Q: The target is a hemerythrin-like domain-containing protein: MVSGPGLKQVDSHAAIHEAALSEARELNDILTQLLKDEQKEKALEIAYITVEHWETRTLRHAEAEENGLYKDLVEESPELENDVIALTRDHNTMRYFVKKIKETLENEGINDEVLQQFHALVHVDMFHNLEEERILPHH

The starting nanobody, numbered sequentially, is: EVQLVESGGGLVQPGGSLRLSCVGSGRNFEMSFVGWYRQAPGQEPEFLARIFRDGPTRYADSVKGRFTISRDLAKSTVYLQMDYLKPEDTAVYYCNAFIKSELLLAWGQGTQVTVSS

Predicted complex (target, then binder):
């Protein structure tokens, strides 16, 4: 365990989000190169790995927040209810994009629209993380 | 030609441990990320864990707390430490890695893990 500011910097919440974004960017960079080189079959393999990343890392963490942290936050600070609703909306937007991406990959394969949607996921998550950090009290 | 080779599988009693290894046999290739999967007969492959170039790791919920992925840069090897094994962990275990210089996702041939009394 860490202490003092290190304990708050271990605030695994922020570290989890930053690591997940770094991972998503690495995958998006690979997809960009593969599509630029017209390697659609290889890109499709990486696209499924990218979906796995969003489903098993980011969206699982989002579900845990909704069932725990966000409920606690509203109980302690009812004036934050609208903010928590907005944070939850960000999660739902990401769930929508992941669902659409999966449908496209299954029906049409990997294309530039899917890559744009993977980039959109990164941007939504970045905005969400900034807003969440603004709202959350120091731990 | 880049090849990945898994090793460390075998028969183990419930509650036991195994450490799987994933090593690339090609020279001068750069791995981006390395992942572990498993597949039991008649089942779809299941993602277990991944380690990224810069060190971040992630795990499937089914193995979180029991499995640990790590890498040894000096040996160019990625490990999956599996603790508290259960009969449900019985499967063929595969690693994959993205080889950036080849723009290729490489897969190993798999190693059998059997958890049985």
């Amino acid at each position: 365990m860490v202490s003092g500011p290190g304990l708050k910097q271990v605030d695994s919440h922020a570290a989890i989000h930053e690591a997940a974004l770094s991972e998503a960017r690495e995958l998006n960079d690979i997809l960009t190169q593969l599509l630029k080189d017209e390697q659609k079959e290889k890109a499709l393999e990486i696209a499924y790995i990218t979906v796995e990343h969003w489903e098993t890392r980011t969206l699982r963490h989002a579900e845990a927040e909704e069932n725990g942290l966000y409920k606690d936050l509203v109980e302690e600070s009812p004036e934050l209810e609208n903010d928590v609703i907005a944070l939850t909306r960000d999660h739902n937007t990401m769930r929508y994009f992941v669902k659409k991406i999966k449908e496209t990959l299954e029906n049409e394969g990997i294309n530039d629209e899917v890559l744009q949607q993977f980039h959109a996921l990164v941007h939504v998550d970045m905005f969400h993380n900034l807003e969440e950090e603004r709202i959350l009290p120091h731990h | 030609e880049v090849q990945l080779v898994e090793s460390g599988g075998g028969l183990v009693q419930p509650g036991g441990s195994l450490r799987l290894s994933c090593v690339g046999s090609g020279r001068n290739f750069e791995m981006s990320f390395v992942g572990w999967y498993r597949q039991a007969p008649g089942q779809e492959p299941e993602f277990l864990a991944r380690i990224f170039r810069d060190g971040p790791t992630r795990y499937a919920d089914s193995v979180k707390g029991r499995f640990t992925i790590s890498r040894d840069l000096a040996k160019s090897t990625v490990y999956l430490q599996m603790d508290y094994l259960k009969p449900e962990d019985t499967a063929v275990y595969y690693c994959n890695a993205f080889i950036k210089s080849e723009l290729l996702l490489a897969w190993g041939q798999g190693t059998q893990v059997t958890v049985s009394s």

A: All structures and binding outcomes here are computer predictions, not measurements.

Q: What does R53F+P56D+T57R+L105I do to the binder?

A: In CDR2, P56 rests on target E23, T57 grazes it, and R53 has no lasting contact. In CDR3, L105 lies against target E45, I46 and I49. The modelled interaction gets much weaker, so the starting design stays. No reliable pose emerges, and no single edit can be blamed.

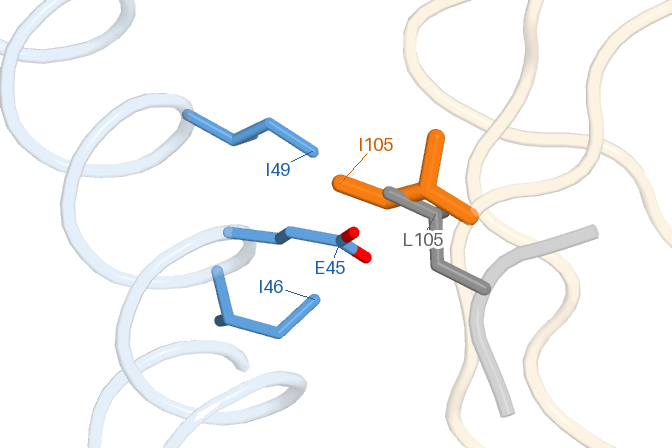
L105I beside target E45, I46 and I49, with the old side chain gray, the new one orange and target residues blue. The close-ups each come from a single predicted structure, whose polar contacts are dashed; only those that persist from model to model count as bonds in the text.

Q: What about R58S?

A: R58, in CDR2, leans on target H53. The variant is a better predicted binder and becomes the best design so far. Serine sits against target R57, so removing a positive charge near that arginine may help.

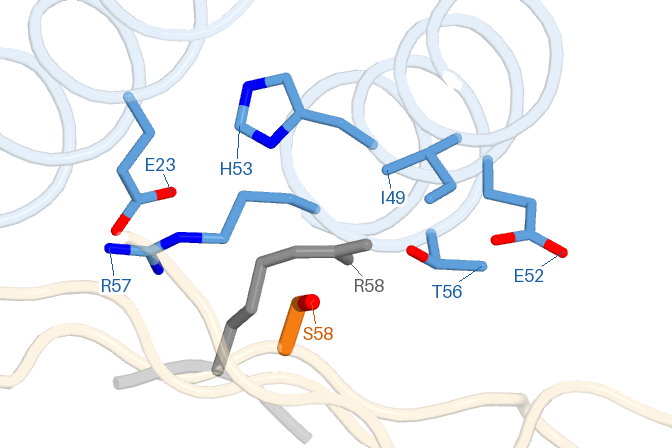
R58S with target E52, H53, T56 and R57.

Q: And adding R50Y?

A: R50, in CDR2, forms a salt bridge with target E52. The edit is predicted to be strongly deleterious and is dropped. The binder can no longer be placed with confidence, which suggests that the charge pair anchors it.

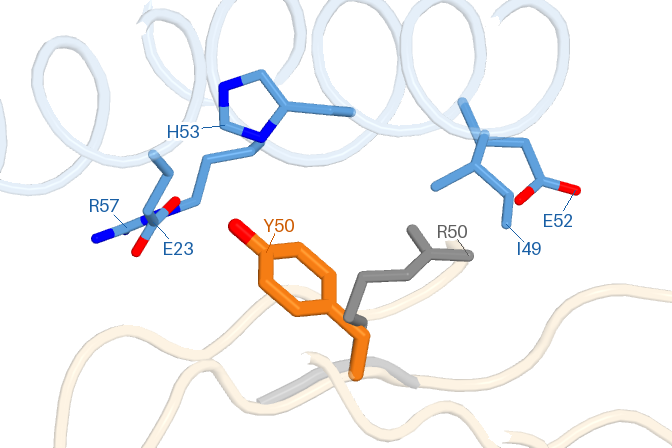
R50Y laid onto the earlier design's pose, near target I49, E52 and H53.

Q: How does F33Y+T57R fare?

A: F33, in CDR1, nestles among target L27, I30, I46 and I49, while binder T57 has a backbone hydrogen bond with target R57. This is a poorer predicted binder and is set aside. In a shifted pose, tyrosine keeps only I49 and the new arginine finds no steady partner, although salt bridges form elsewhere. A hydroxyl may suit that hydrophobic patch badly, but neither edit is tested alone.

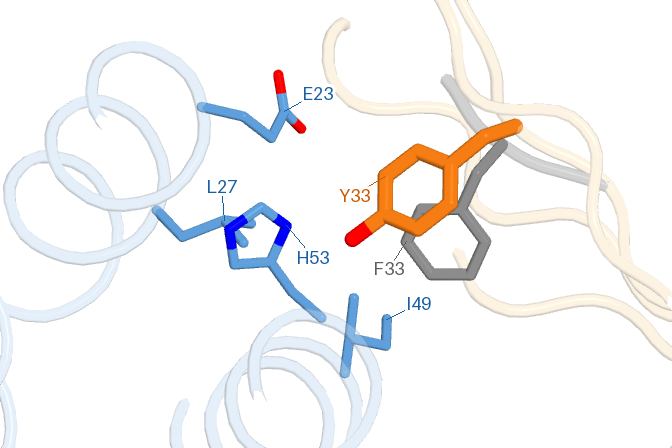
F33Y near target L27 and I49, with the old binder laid onto the new pose.

Q: What happens with R53H?

A: In the best design so far, R53 lies against target E26. The edit is predicted to be about neutral and is not kept. Histidine only brushes E26, and binder L103 loses its backbone hydrogen bond to target K42. The arginine seems to contribute little.

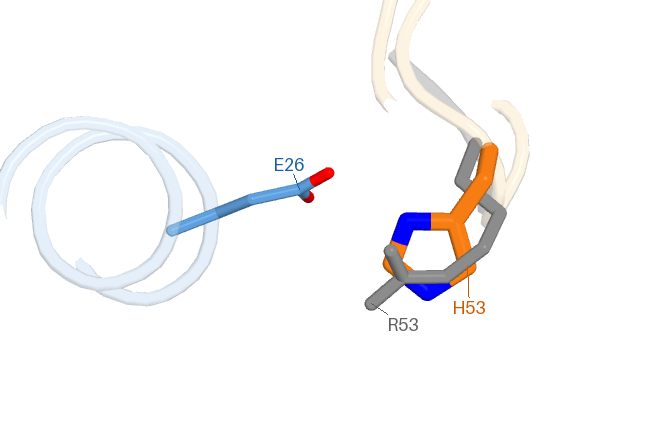
R53H beside target E26.

Q: And R53S+D54G?

A: R53 again starts against target E26, and D54 has no stable partner. The modelled interaction gets stronger, and both edits carry forward. S53 hydrogen-bonds to E26 through side chain and backbone, while G54 skims it. A short polar residue may fit better here, and removing aspartate may ease repulsion from the acidic surface.

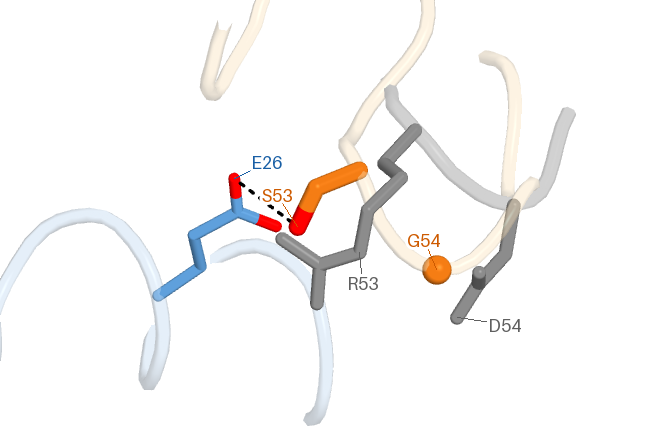
R53S+D54G beside target E26.

Q: What comes of R50N+F52L+E102Y+L105W?

A: Binder R50 pairs with target E52, and F52 covers target E23, E26 and L27. Binder E102 grazes target K42, and L105 meets target I46 and I49. The variant is expected to be a weaker binder and is discarded. It docks differently, with N50 at target A19 and E23, L52 at S22, W105 at I49, E52 and H53, and Y102 free. Losing the salt bridge and the F52 ring may undo the earlier arrangement.

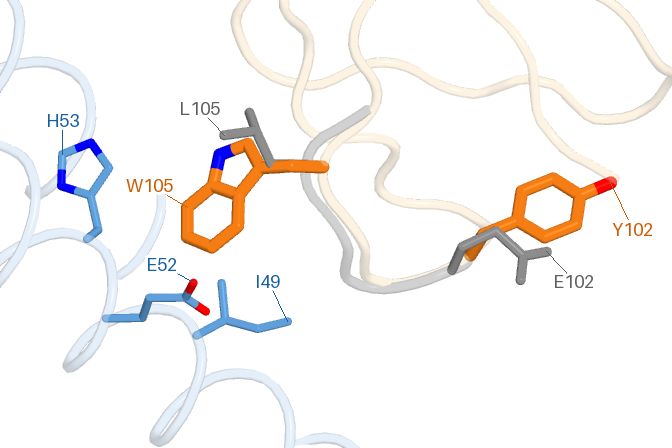
L105W+E102Y with target I49, E52 and H53, the old binder laid onto the new pose.

Q: What does P56S do?

A: P56 rests against target A19 and E23. Serine is predicted to be beneficial and joins the best design so far. It hydrogen-bonds to E23, and binder F52 gains contact with target H53. The likely advantage is that serine can donate a hydrogen bond to the carboxylate, which proline cannot.

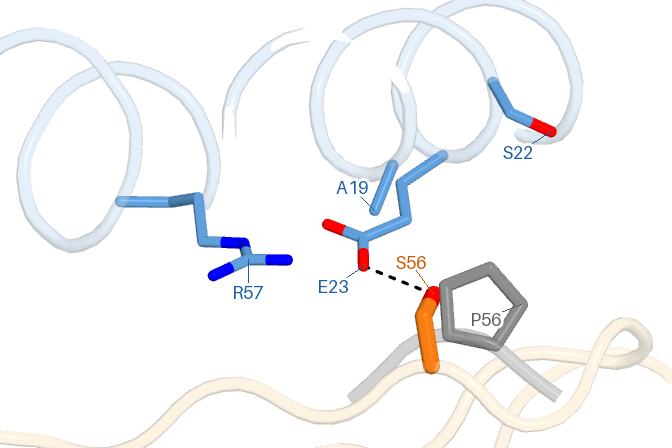
P56S among target A19, S22, E23 and R57.

Q: How about E102T?

A: E102, in CDR3, has only a glancing contact with target K42. The modelled interaction gets weaker, so glutamate stays. Threonine makes no lasting contact, and binder T57 loses its backbone hydrogen bond to target R57. Lost attraction to the lysine is possible, but the contacts offer no clear explanation.

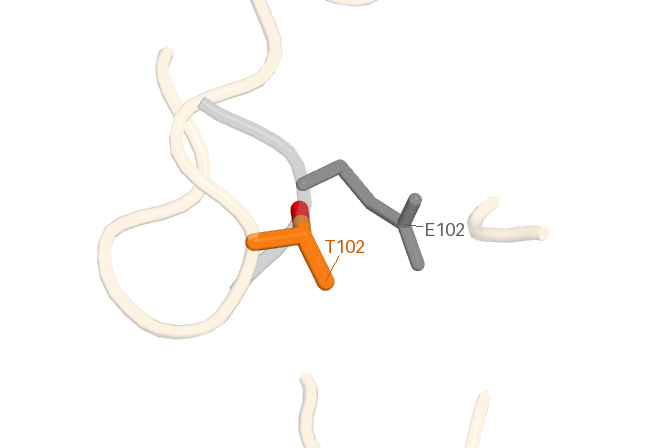
E102T, with no target residue close enough to draw.

Q: What does R50Y do on this background?

A: R50 still holds its salt bridge to target E52. The variant is a far poorer predicted binder, and arginine is retained. Tyrosine touches target I49 and hydrogen-bonds to E52, while binder Y37 loses its hold on E52 and binder S58 leaves target R57. A neutral hydrogen bond apparently cannot replace the charge pair.

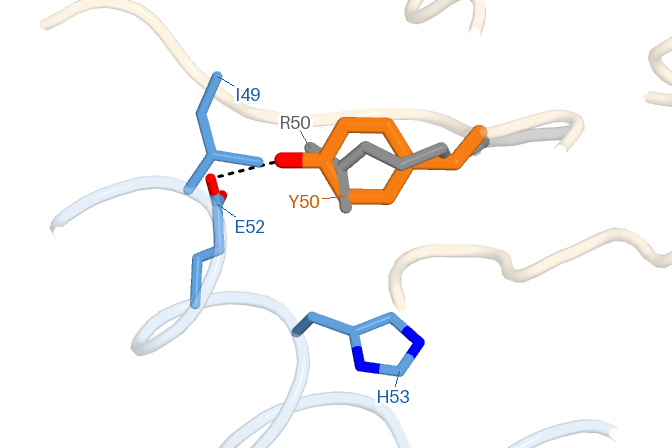
R50Y with target I49, E52 and H53.

Q: And F29S+S32A+L104D+L105F?

A: In CDR1, F29 has no regular partner and S32 hydrogen-bonds to target E26. In CDR3, L104 touches target K42, and L105 touches target I46 and I49. This variant is expected to be a stronger binder, and all four edits are kept.

D104 forms a salt bridge with K42, and F105 lies across target K42, E45 and I46. S29 stays free, and A32 just reaches target E26 and I30. As the pose shifts, binder R50 and F52 meet target I49, and G54 gains a backbone hydrogen bond to target E23, while binder F33 leaves I30 and Y37 leaves target E52. The new charge pair and broader ring plausibly help, though their effects cannot be separated from the rest.

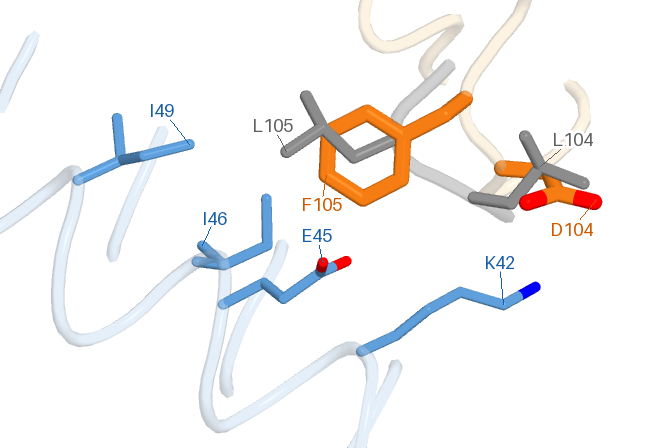
L105F+L104D against target K42, E45, I46 and I49.

Q: What is the effect of F52N?

A: Binder F52 now spans target E23, L27, I49 and H53. The modelled interaction gets far weaker, so phenylalanine remains. Asparagine contacts only E23, with a hydrogen bond, and binder G55 loses its backbone bond to that residue. A small amide probably cannot fill the space the ring occupies.

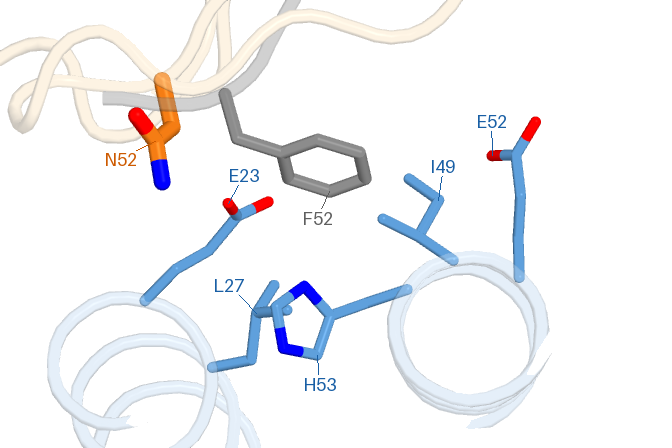
F52N among target E23, L27, I49 and H53.

Q: What about F52T+S53R+G54R+L103N?

A: F52 has those same contacts, S53 hydrogen-bonds to target E26, and G54 to target E23. L103 sits on target Q33 and L34, with a backbone bond to K42. The set is predicted to be highly deleterious and is not adopted. T52 keeps only E23, R53 forms a salt bridge with E26, R54 touches target S22, and N103 hydrogen-bonds to target D37. Binder G55 and S56 also lose their backbone bonds to E23. The new polar contacts seem a poor trade for hydrophobic packing and the loop's grip.

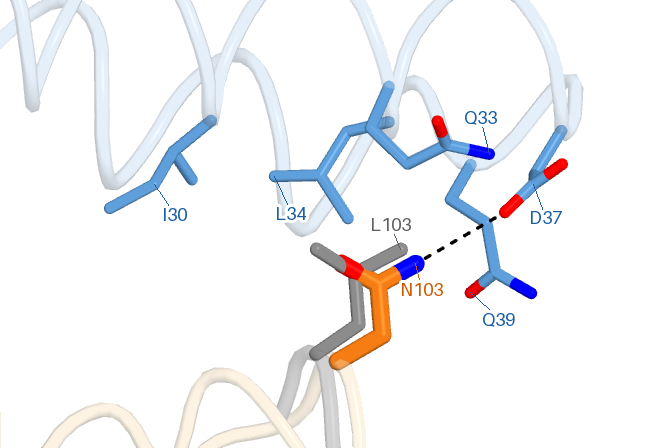
L103N near target Q33, L34 and D37.

Q: And E30D?

A: E30, in CDR1, has no consistent contact with the target. Predicted binding is essentially unchanged, and the edit is left out. Aspartate makes no steady contact either, as might be expected for a conservative swap at an unengaged position.

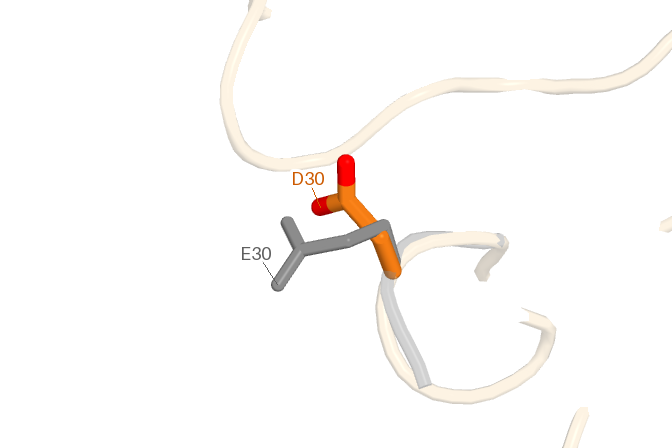
E30D, with no target residue near enough to show.

Q: How does G54A+S56P turn out?

A: Both binder residues make backbone hydrogen bonds to target E23, and the S56 side chain bonds to target E23 and R57. The variant is expected to be a much weaker binder and is dropped. A54 keeps its bond, but P56 merely rests on target A19, E23 and H53. Binder G55 loses its bond to E23, and F105 leaves target I46. Proline lacks both a backbone NH and a hydroxyl, making it the likelier cause, in line with P56S, though alanine may contribute.

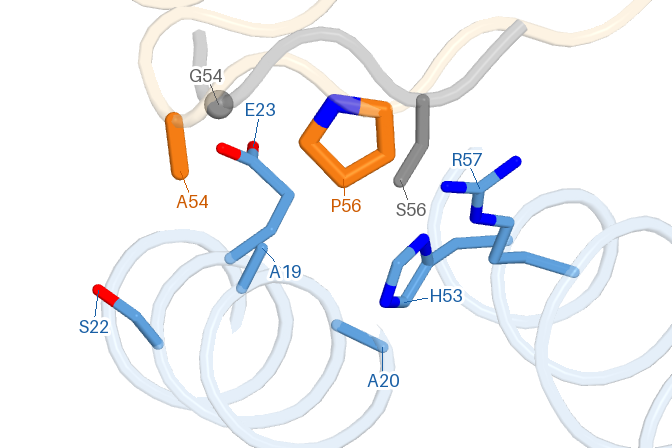
S56P+G54A with target A19, E23, H53 and R57.

Q: Which design is best overall?

A: The one carrying F29S+S32A+R53S+D54G+P56S+R58S+L104D+L105F, a far better predicted binder than the start, with a confidently modelled interface: EVQLVESGGGLVQPGGSLRLSCVGSGRNSEMAFVGWYRQAPGQEPEFLARIFSGGSTSYADSVKGRFTISRDLAKSTVYLQMDYLKPEDTAVYYCNAFIKSELDFAWGQGTQVTVSS

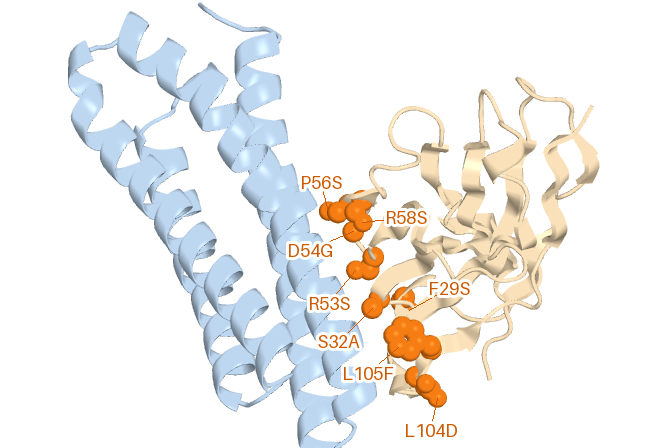
The final complex, with the target pale blue, the binder pale orange and side chains that differ from the start as orange spheres.

Q: What does this target want from a binder?

A: The predictions favor hydrophobic cover for its helical face, with matched polar groups around it. Binder F33, F52, F98 and F105 lie over target L27, I30, I46 and I49, and binder L103 reaches target L34. Arginine at binder position 50 pairs with target E52, while binder K100 and D104 pair with target E26 and K42, respectively. Single edits support R50 and F52 most directly.

In CDR2, the predictions favor small residues: serine at 53, 56 and 58 and glycine at 54 and 55, offering hydroxyls and backbone hydrogen bonds to target E23, E26, E52 and R57. They disfavor tyrosine at binder position 50, a small polar residue at 52, proline at 56 and, for less clear reasons, threonine at 102.